Engineer: The target is an antitoxin Xre/MbcA/ParS-like toxin-binding domain-containing protein from Deinococcus hopiensis, and the binder is a nanobody, numbered sequentially along its chain.

Target sequence: MRENKDLNPVKLAALLGMSVAELAQAVGSDAAVLQRESATISDLQSKLHPVAMLAHTLTQQLGSPESVRLWLRLPNAELDGLLPITFVLEGHAKDLEPLVRLSAEGVFS

Starting design: QVQLVESGGGLVQVGGSLRLSCVVSGSTFLSPYMGWYRQAPGKRREMVADILIRSNINYAGSVKGRFTISRDNAKKTSYLQMNNVKPEDTGVYYCRLGRRQDYWGQGTQVTVSS

Structure prediction before any mutation:
């Protein structure tokens, strides 16, 4: 059994208010693969990393899981009215990084 | 359920123009990815144009400079402006919402007459 330093997909999905099936879609994997303890670790961790980094940064900025889930599900003017969660679901969590960093540095009108 | 409804297809003369629209309805949220694909007689369905958000746009080489994809998120609509159409543009045109969500419309026929 490996040292428990790997990202936990089930906990990550819960933090973001996603089902495991939705997270699987978001990372281009099957739900069954996400729930296996013996999955190919480097490939799975690489696919999870952008989502995990986003979740970490949002938690630091917003302070609670409830606020993270809400932010992801509100229309965002910087995304042309799209919900940030739809970027996560399409495998584009990385494209949200500038928006999250801008929020951390303050909002410019 | 999600529904994609294409419109604007029909008969167009060589060198003419046509504008296709795809309206997304149902209970889903709009995806950052929208695309247009076509299936010509005797060929596989191929990408014609796609757009991520409003600025990351790709075209098939055969339509570059003649077709323009755009989207209006408030109207949940994607557009394909087809200019200077050629006989090889004949086919059924399908809109697509999301590469991973992978929703498709039923298609609209475009026929280019010589």
């Amino acid at each position: 059994m490996r040292e428990n330093k790997d990202l936990n997909p089930v906990k990550l999905a819960a933090l973001l208010g996603m089902s495991v099936a939705e997270l699987a879609q978001a990372v281009g994997s099957d739900a069954a693969v996400l729930q296996r303890e013996s999955a190919t670790i480097s490939d799975l961790q690489s696919k999870l990393h952008p989502v995990a980094m986003l979740a970490h940064t949002l938690t630091q900025q917003l302070g609670s899981p409830e606020s993270v889930r809400l932010w992801l599900r509100l229309p965002n003017a910087e995304l042309d009215g799209l919900l940030p969660i739809t970027f996560v679901l399409e495998g584009h969590a990385k494209d949200l990084e500038p928006l999250v960093r801008l929020s951390a540095e303050g909002v410019f009108s | 359920q999600v529904q994609l409804v294409e419109s604007g297809g029909g008969l167009v003369q060589v060198g003419g123009s046509l504008r296709l629209s795809c309206v997304v309805s149902g209970s889903t949220f709009l995806s950052p990815y929208m695309g247009w694909y076509r299936q010509a007689p005797g060929k596989r369905r191929e990408m014609v144009a796609d757009i991520l958000i409003r600025s990351n746009i790709n075209y098939a080489g055969s339509v570059k400079g003649r077709f323009t994809i755009s989207r209006d998120n408030a109207k949940k609509t994607s557009y394909l402006q087809m200019n200077n159409v050629k006989p090889e543009d004949t086919g059924v045109y399908y809109c697509r919402l999301g590469r991973r969500q992978d929703y498709w419309g039923q298609g609209t026929q475009v026929t280019v007459s010589s």

How does it sit?

Analyst: All structures and binding effects here come from computation, not measurement. In CDR1, Phe29, Leu30 and Pro32 cover the target's Leu82, Leu83, Thr86, Phe87 and Glu90. In CDR2, Leu52 and Ile53 meet the target's His92 and Phe87, while Arg54 and framework Asn73 hold its Asp80. CDR3 hydrogen-bonds to the target's Glu90, Gln25 and Ala26.

Engineer: The first step swaps leucine 52 to isoleucine and glutamine 101 to arginine. What do those residues touch, and what happens?

Analyst: Leu52 rests on the target's His92, and Gln101's backbone bonds to its Glu90. The pair is expected to enhance affinity and becomes the template, the design that later steps build on. Both contacts persist, while Pro32 gains the target's Leu82 and Arg54 reaches its Glu78 backbone and Leu79. The loops may settle better, though neither swap can take the credit alone.

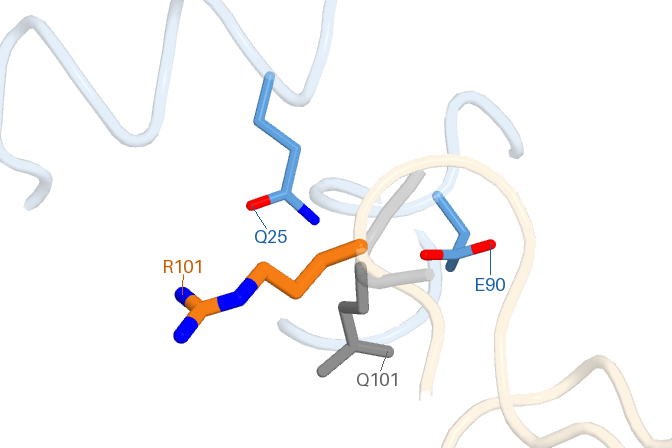
Glutamine 101 to arginine near the target's Gln25 and Glu90, with the old side chain gray, the new one orange and target residues blue. Here and below, any dashes link polar atoms that lie close in one sampled model; the text goes by what most predictions agree on, which may be fewer bonds.

Engineer: What about serine 31 to asparagine, with isoleucine 52 to leucine?

Analyst: Ser31 grazes the target's Leu82 and Glu90, and Ile52 lies against its His92. Expected affinity drops sharply. Asn31 bonds to Glu90 and Leu52 adds the target's Phe87 and Asp95, but Arg54 trades the target's Glu78 and Leu79 for Asp80, and Asn73 leaves Leu82. The new contacts may come at the cost of the overall fit.

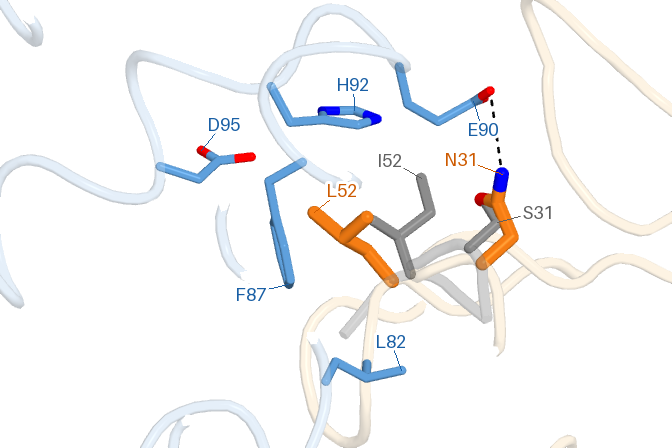
Serine 31 to asparagine and isoleucine 52 to leucine, with the target's Phe87, Glu90 and His92.

Engineer: And phenylalanine 29 to aspartate?

Analyst: Phe29 covers the target's Leu83 and Thr86. This swap is expected to reduce affinity. Asp29 keeps only Leu83, Arg54 loses the target's Glu78 and Leu79, and Arg100 loses its bond to the target's Gln25. In this template, the effect seems to spread across the interface.

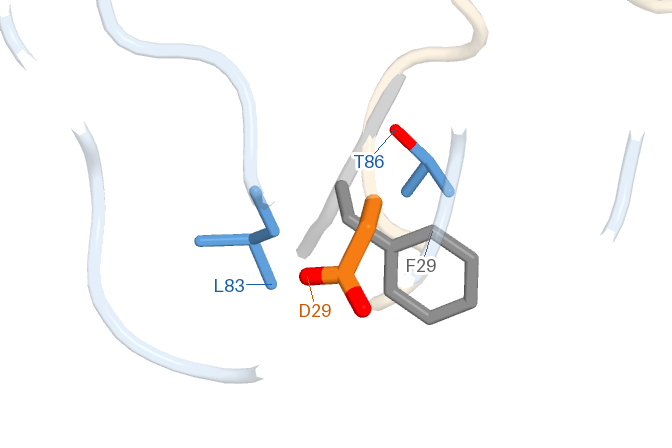
Phenylalanine 29 to aspartate beside the target's Leu83 and Thr86.

Engineer: Suppose we swap serine 31 to tyrosine, arginine 54 to asparagine and arginine 100 to glutamine?

Analyst: Ser31 makes only light contact, Arg54 holds the target's Glu78 backbone and Leu79, and Arg100 engages its Gln25, Ala26 and Glu90. A large reduction in affinity is expected, with no reliable binding mode. Removing two long, positive side chains from an acidic surface is a plausible cause, but Tyr31 could contribute.

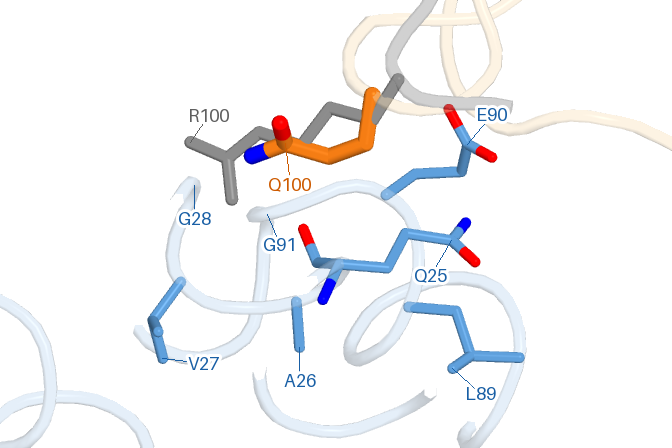
Arginine 100 to glutamine near the target's Gln25, Ala26 and Glu90.

Engineer: How does phenylalanine 29 to valine fare?

Analyst: The ring sits on the target's Leu83 and Thr86. Predicted affinity is essentially unchanged, so the template stays. Valine reaches both residues, suggesting that the ring is dispensable.

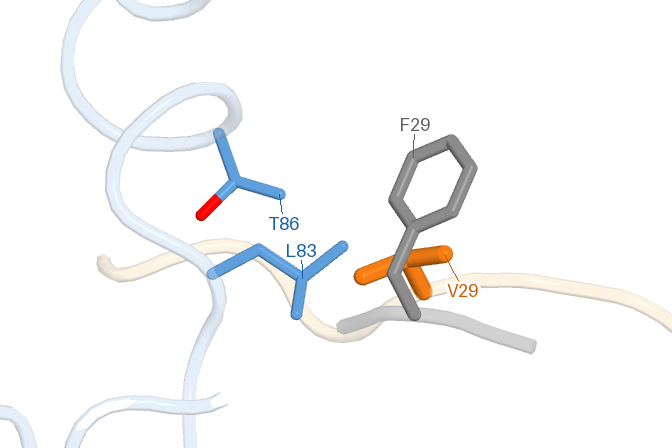
Phenylalanine 29 to valine against the target's Leu83 and Thr86.

Engineer: Take serine 31 to threonine and isoleucine 53 to proline.

Analyst: Ser31 brushes the target's Leu82 and Glu90, while Ile53 spans its Leu82 and Phe87. Together the swaps are expected to reduce affinity. Thr31 leans on Glu90, but Pro53 misses Phe87 and Pro32 loses Leu82. Thinner cover of this hydrophobic patch may be responsible.

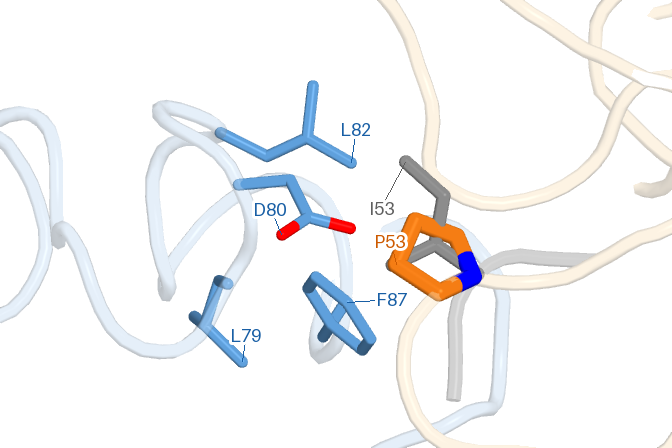
Isoleucine 53 to proline near the target's Leu82 and Phe87.

Engineer: What of leucine 30 to phenylalanine, with isoleucine 52 to leucine?

Analyst: Leu30 touches the target's Leu82 and bonds through its own backbone to Thr86; Ile52 meets the target's His92. The pair is expected to reduce affinity greatly. Leu82 and His92 stay in contact, but the Thr86 bond goes, Pro32 leaves Leu82 and Arg54 leaves the target's Leu79. The ring may displace CDR1, although Leu52 could share the blame.

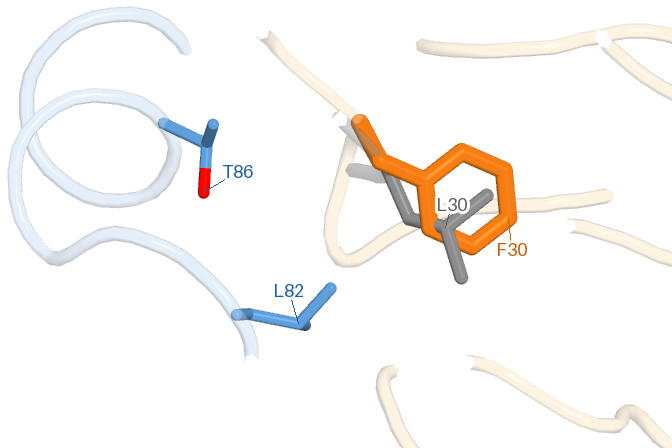
Leucine 30 to phenylalanine with the target's Leu82 and Thr86.

Engineer: And serine 31 to glycine, arginine 54 to tyrosine and arginine 101 to isoleucine?

Analyst: Ser31 skims the surface, Arg54 meets the target's Glu78 and Leu79, and Arg101's backbone bonds to its Glu90. Expected affinity falls steeply, and the placement becomes uncertain. Lost positive charge may matter again, as may glycine's flexibility.

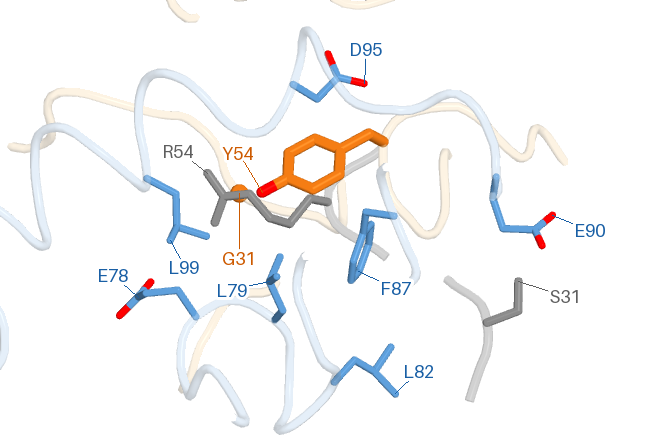
Arginine 54 to tyrosine and serine 31 to glycine, with the target's Glu78, Leu79, Leu82 and Glu90.

Engineer: What does serine 31 to asparagine do alone?

Analyst: Ser31 just reaches the target's Leu82 and Glu90. Even alone, the swap is expected to reduce affinity substantially. Asn31 bonds to Glu90, and Arg54 leaves the target's Leu79 and pairs with its Asp80. These contacts don't explain the loss, but they show that an added hydrogen bond guarantees nothing.

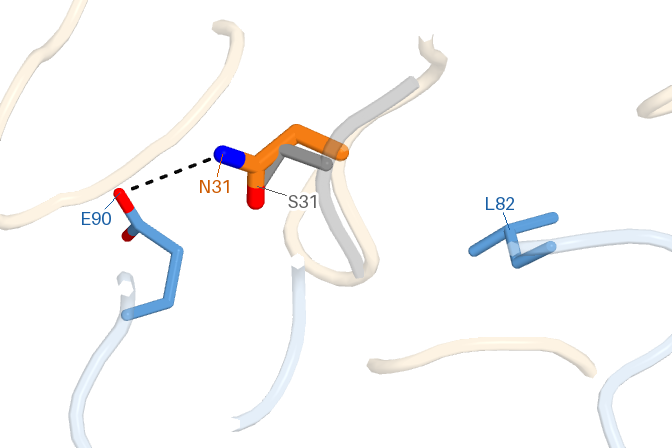
Serine 31 to asparagine beside the target's Leu82 and Glu90.

Engineer: How about isoleucine 53 to threonine, arginine 101 to lysine and aspartate 102 to proline?

Analyst: Ile53 covers the target's Leu82 and Phe87, Arg101's backbone bonds to its Glu90, and Asp102 has no lasting contact. The trio is expected to enhance affinity and becomes the template. Thr53 keeps Phe87, Lys101 meets the target's Gln25, and Pro102 stays clear. Ser31 now bonds to Glu90, Asn56 to the target's Asp95, and Arg54 to its Asp80 in place of Glu78 and Leu79. That polar network may outweigh the lost Leu82 packing, though no single swap is isolated.

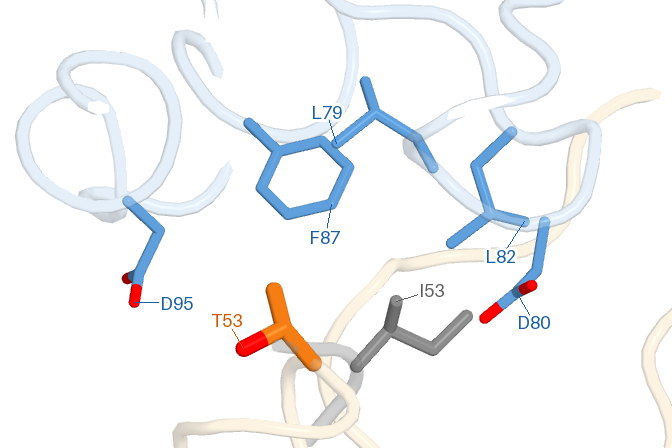
Isoleucine 53 to threonine near the target's Leu82, Phe87 and Asp95.

Engineer: From there, threonine 53 to arginine and arginine 100 to tyrosine?

Analyst: Thr53 rests on the target's Phe87, and Arg100 grips its Gln25, Ala26 and Glu90. Predicted affinity is far lower, and no dependable arrangement emerges. Arg53 may crowd Phe87, and tyrosine probably cannot reproduce arginine's hydrogen bonds.

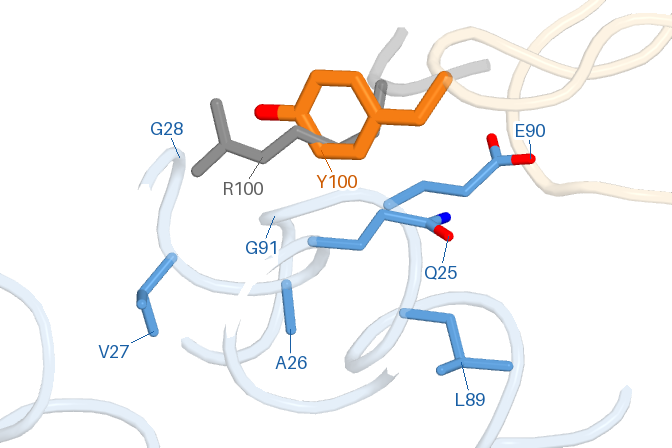
Arginine 100 to tyrosine near the target's Gln25, Ala26 and Glu90.

Engineer: What about leucine 30 to tyrosine, threonine 53 to leucine and glycine 98 to leucine?

Analyst: They contact the target's Leu82, Phe87 and, faintly, Glu90, respectively. The set is expected to reduce affinity severely, leaving the binding mode unresolved. Every swap adds bulk, so crowding is a reasonable guess.

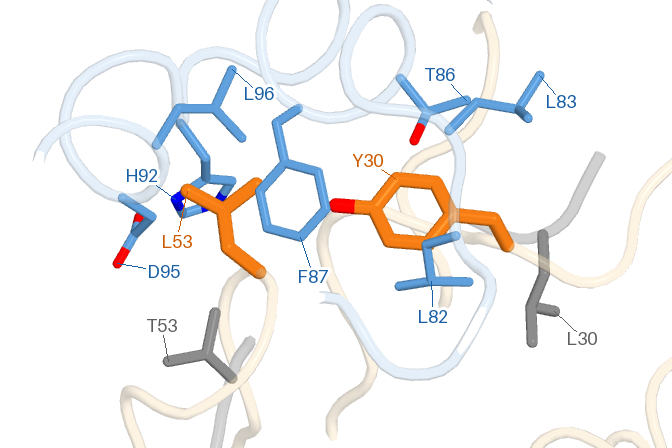
Threonine 53 to leucine and leucine 30 to tyrosine, overlaid on the template's pose, with the target's Leu82 and Phe87.

Engineer: And lysine 101 to leucine?

Analyst: Lys101 lies along the target's Gln25. Expected affinity holds about level, and we keep the template. Leucine makes the same contact, so charge seems unnecessary here.

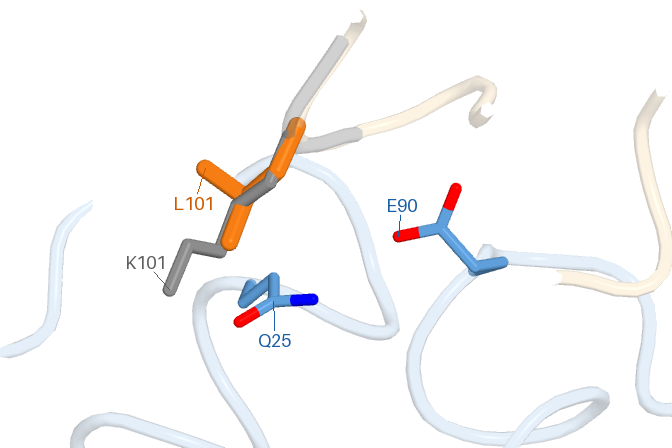
Lysine 101 to leucine with the target's Gln25 and Glu90.

Engineer: What happens with proline 32 to aspartate?

Analyst: Pro32 nestles against the target's Thr86, Phe87 and Glu90. A large loss of affinity is expected. Asp32 bonds to the target's His92 but puts negative charge beside Glu90, and Ser31, Asn56 and Arg99 each lose a hydrogen bond. Repulsion and lost loop rigidity are the likely causes.

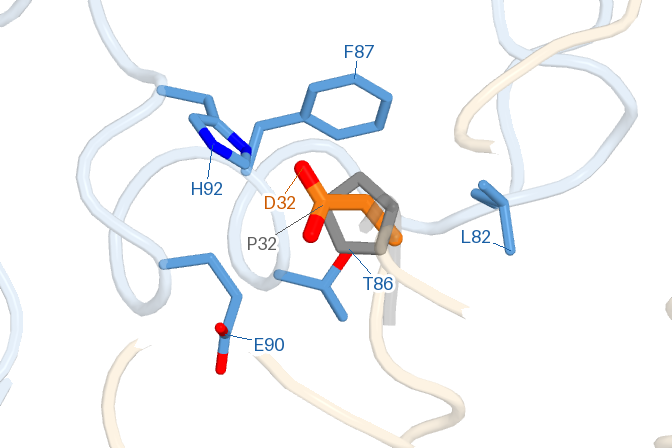
Proline 32 to aspartate among the target's Thr86, Phe87, Glu90 and His92.

Engineer: Consider serine 31 to phenylalanine with isoleucine 52 to proline.

Analyst: Ser31 bonds to the target's Glu90, and Ile52 covers its Phe87 and His92. This combination is expected to reduce affinity. Phe31 spreads over the target's Thr86, Leu89 and Glu90, but Pro52 scarcely reaches His92, and Asn56 and Arg99 lose bonds. The new packing apparently cannot compensate.

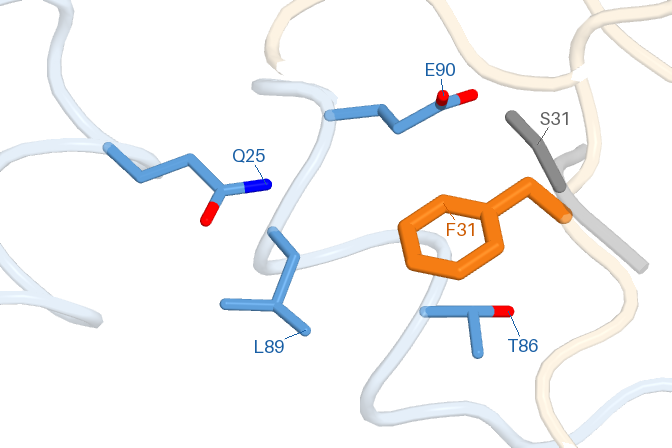
Serine 31 to phenylalanine against the target's Thr86, Leu89 and Glu90.

Engineer: And glycine 98 to arginine?

Analyst: Gly98 is only just in touch with the target's Glu90. Predicted affinity plunges, with no trustworthy pose. Despite the complementary charge, there may be no room for a large side chain, or CDR3 may need glycine's backbone freedom.

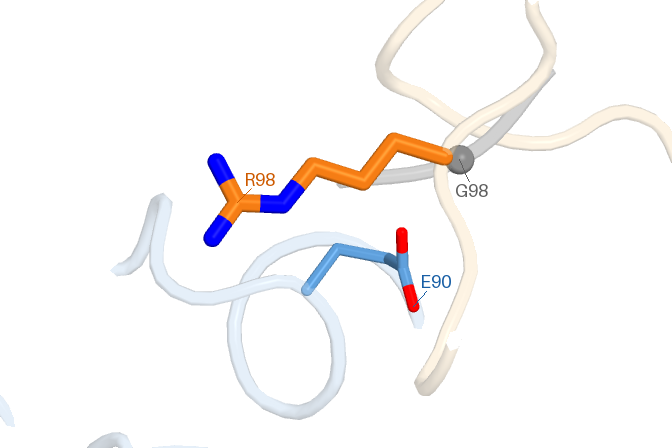
Glycine 98 to arginine, overlaid on the template's pose, beside the target's Glu90.

Engineer: What about isoleucine 52 to serine?

Analyst: Ile52 sits against the target's Phe87 and His92. The swap is expected to reduce affinity a great deal. Ser52 makes no stable contact, Thr53 leaves Phe87, and Ser31 and Arg54 lose their acidic partners. Isoleucine's nonpolar bulk probably braces its neighbors.

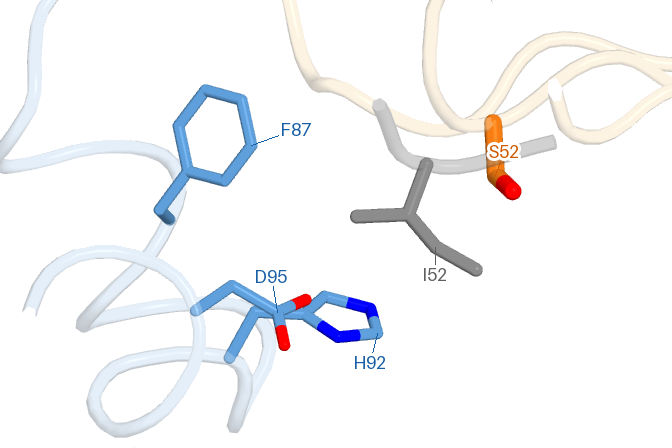
Isoleucine 52 to serine near the target's Phe87, His92 and Asp95.

Engineer: How does phenylalanine 29 to aspartate fare on this template?

Analyst: Here Phe29 rests only on the target's Leu83. The swap is expected to enhance affinity and is carried forward. Asp29 merely grazes the target's Leu83 and Thr86, while Arg54 gains a salt bridge and a backbone bond to its Glu78. The earlier template lost Glu78 with this same swap, so the effect seems indirect and dependent on context.

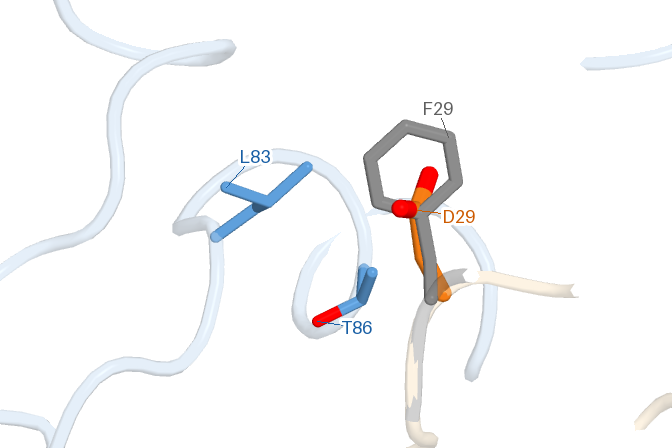
Phenylalanine 29 to aspartate beside the target's Leu83 and Thr86.

Engineer: Which design comes out best overall?

Analyst: That one, carrying Asp29, Ile52, Thr53, Lys101 and Pro102. Its interface is confidently modelled, and its predicted affinity is far above the start's.

Final design: QVQLVESGGGLVQVGGSLRLSCVVSGSTDLSPYMGWYRQAPGKRREMVADIITRSNINYAGSVKGRFTISRDNAKKTSYLQMNNVKPEDTGVYYCRLGRRKPYWGQGTQVTVSS

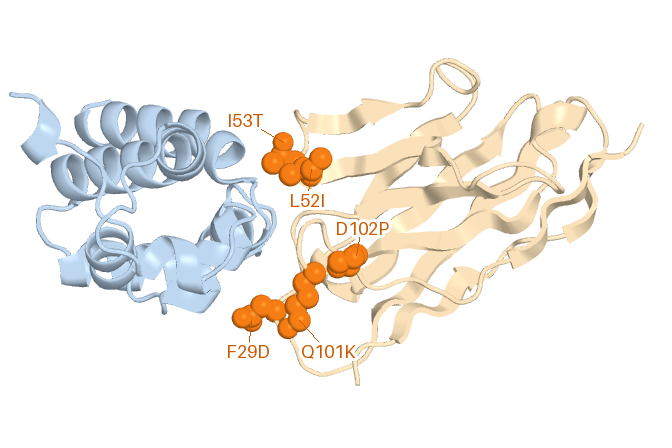
The final complex, with the target pale blue, the binder pale orange and side chains that differ from the start as orange spheres.

Engineer: So what does this target want from a binder?

Analyst: The predictions favor compact packing ringed by partners for the target's acids. In the center, that means Leu30 on the target's Leu82, Pro32 on its Thr86 and Phe87, and Ile52 and Thr53 on Phe87, with Ile52 also covering His92. Around them, Ser31 and the CDR3 backbone bond to the target's Glu90, Asn56 to its Asp95, and Arg54 to its Glu78 and Asp80, while Arg100 reaches its Gln25 and Ala26 backbone. Both arginines look worth keeping, though they are only replaced alongside other swaps.

Binder positions 29 and 101 are more forgiving, with aspartate at 29 depending on the template. The predictions argue against asparagine at 31, an acid at 32, a small polar residue at 52 and a large side chain at 98.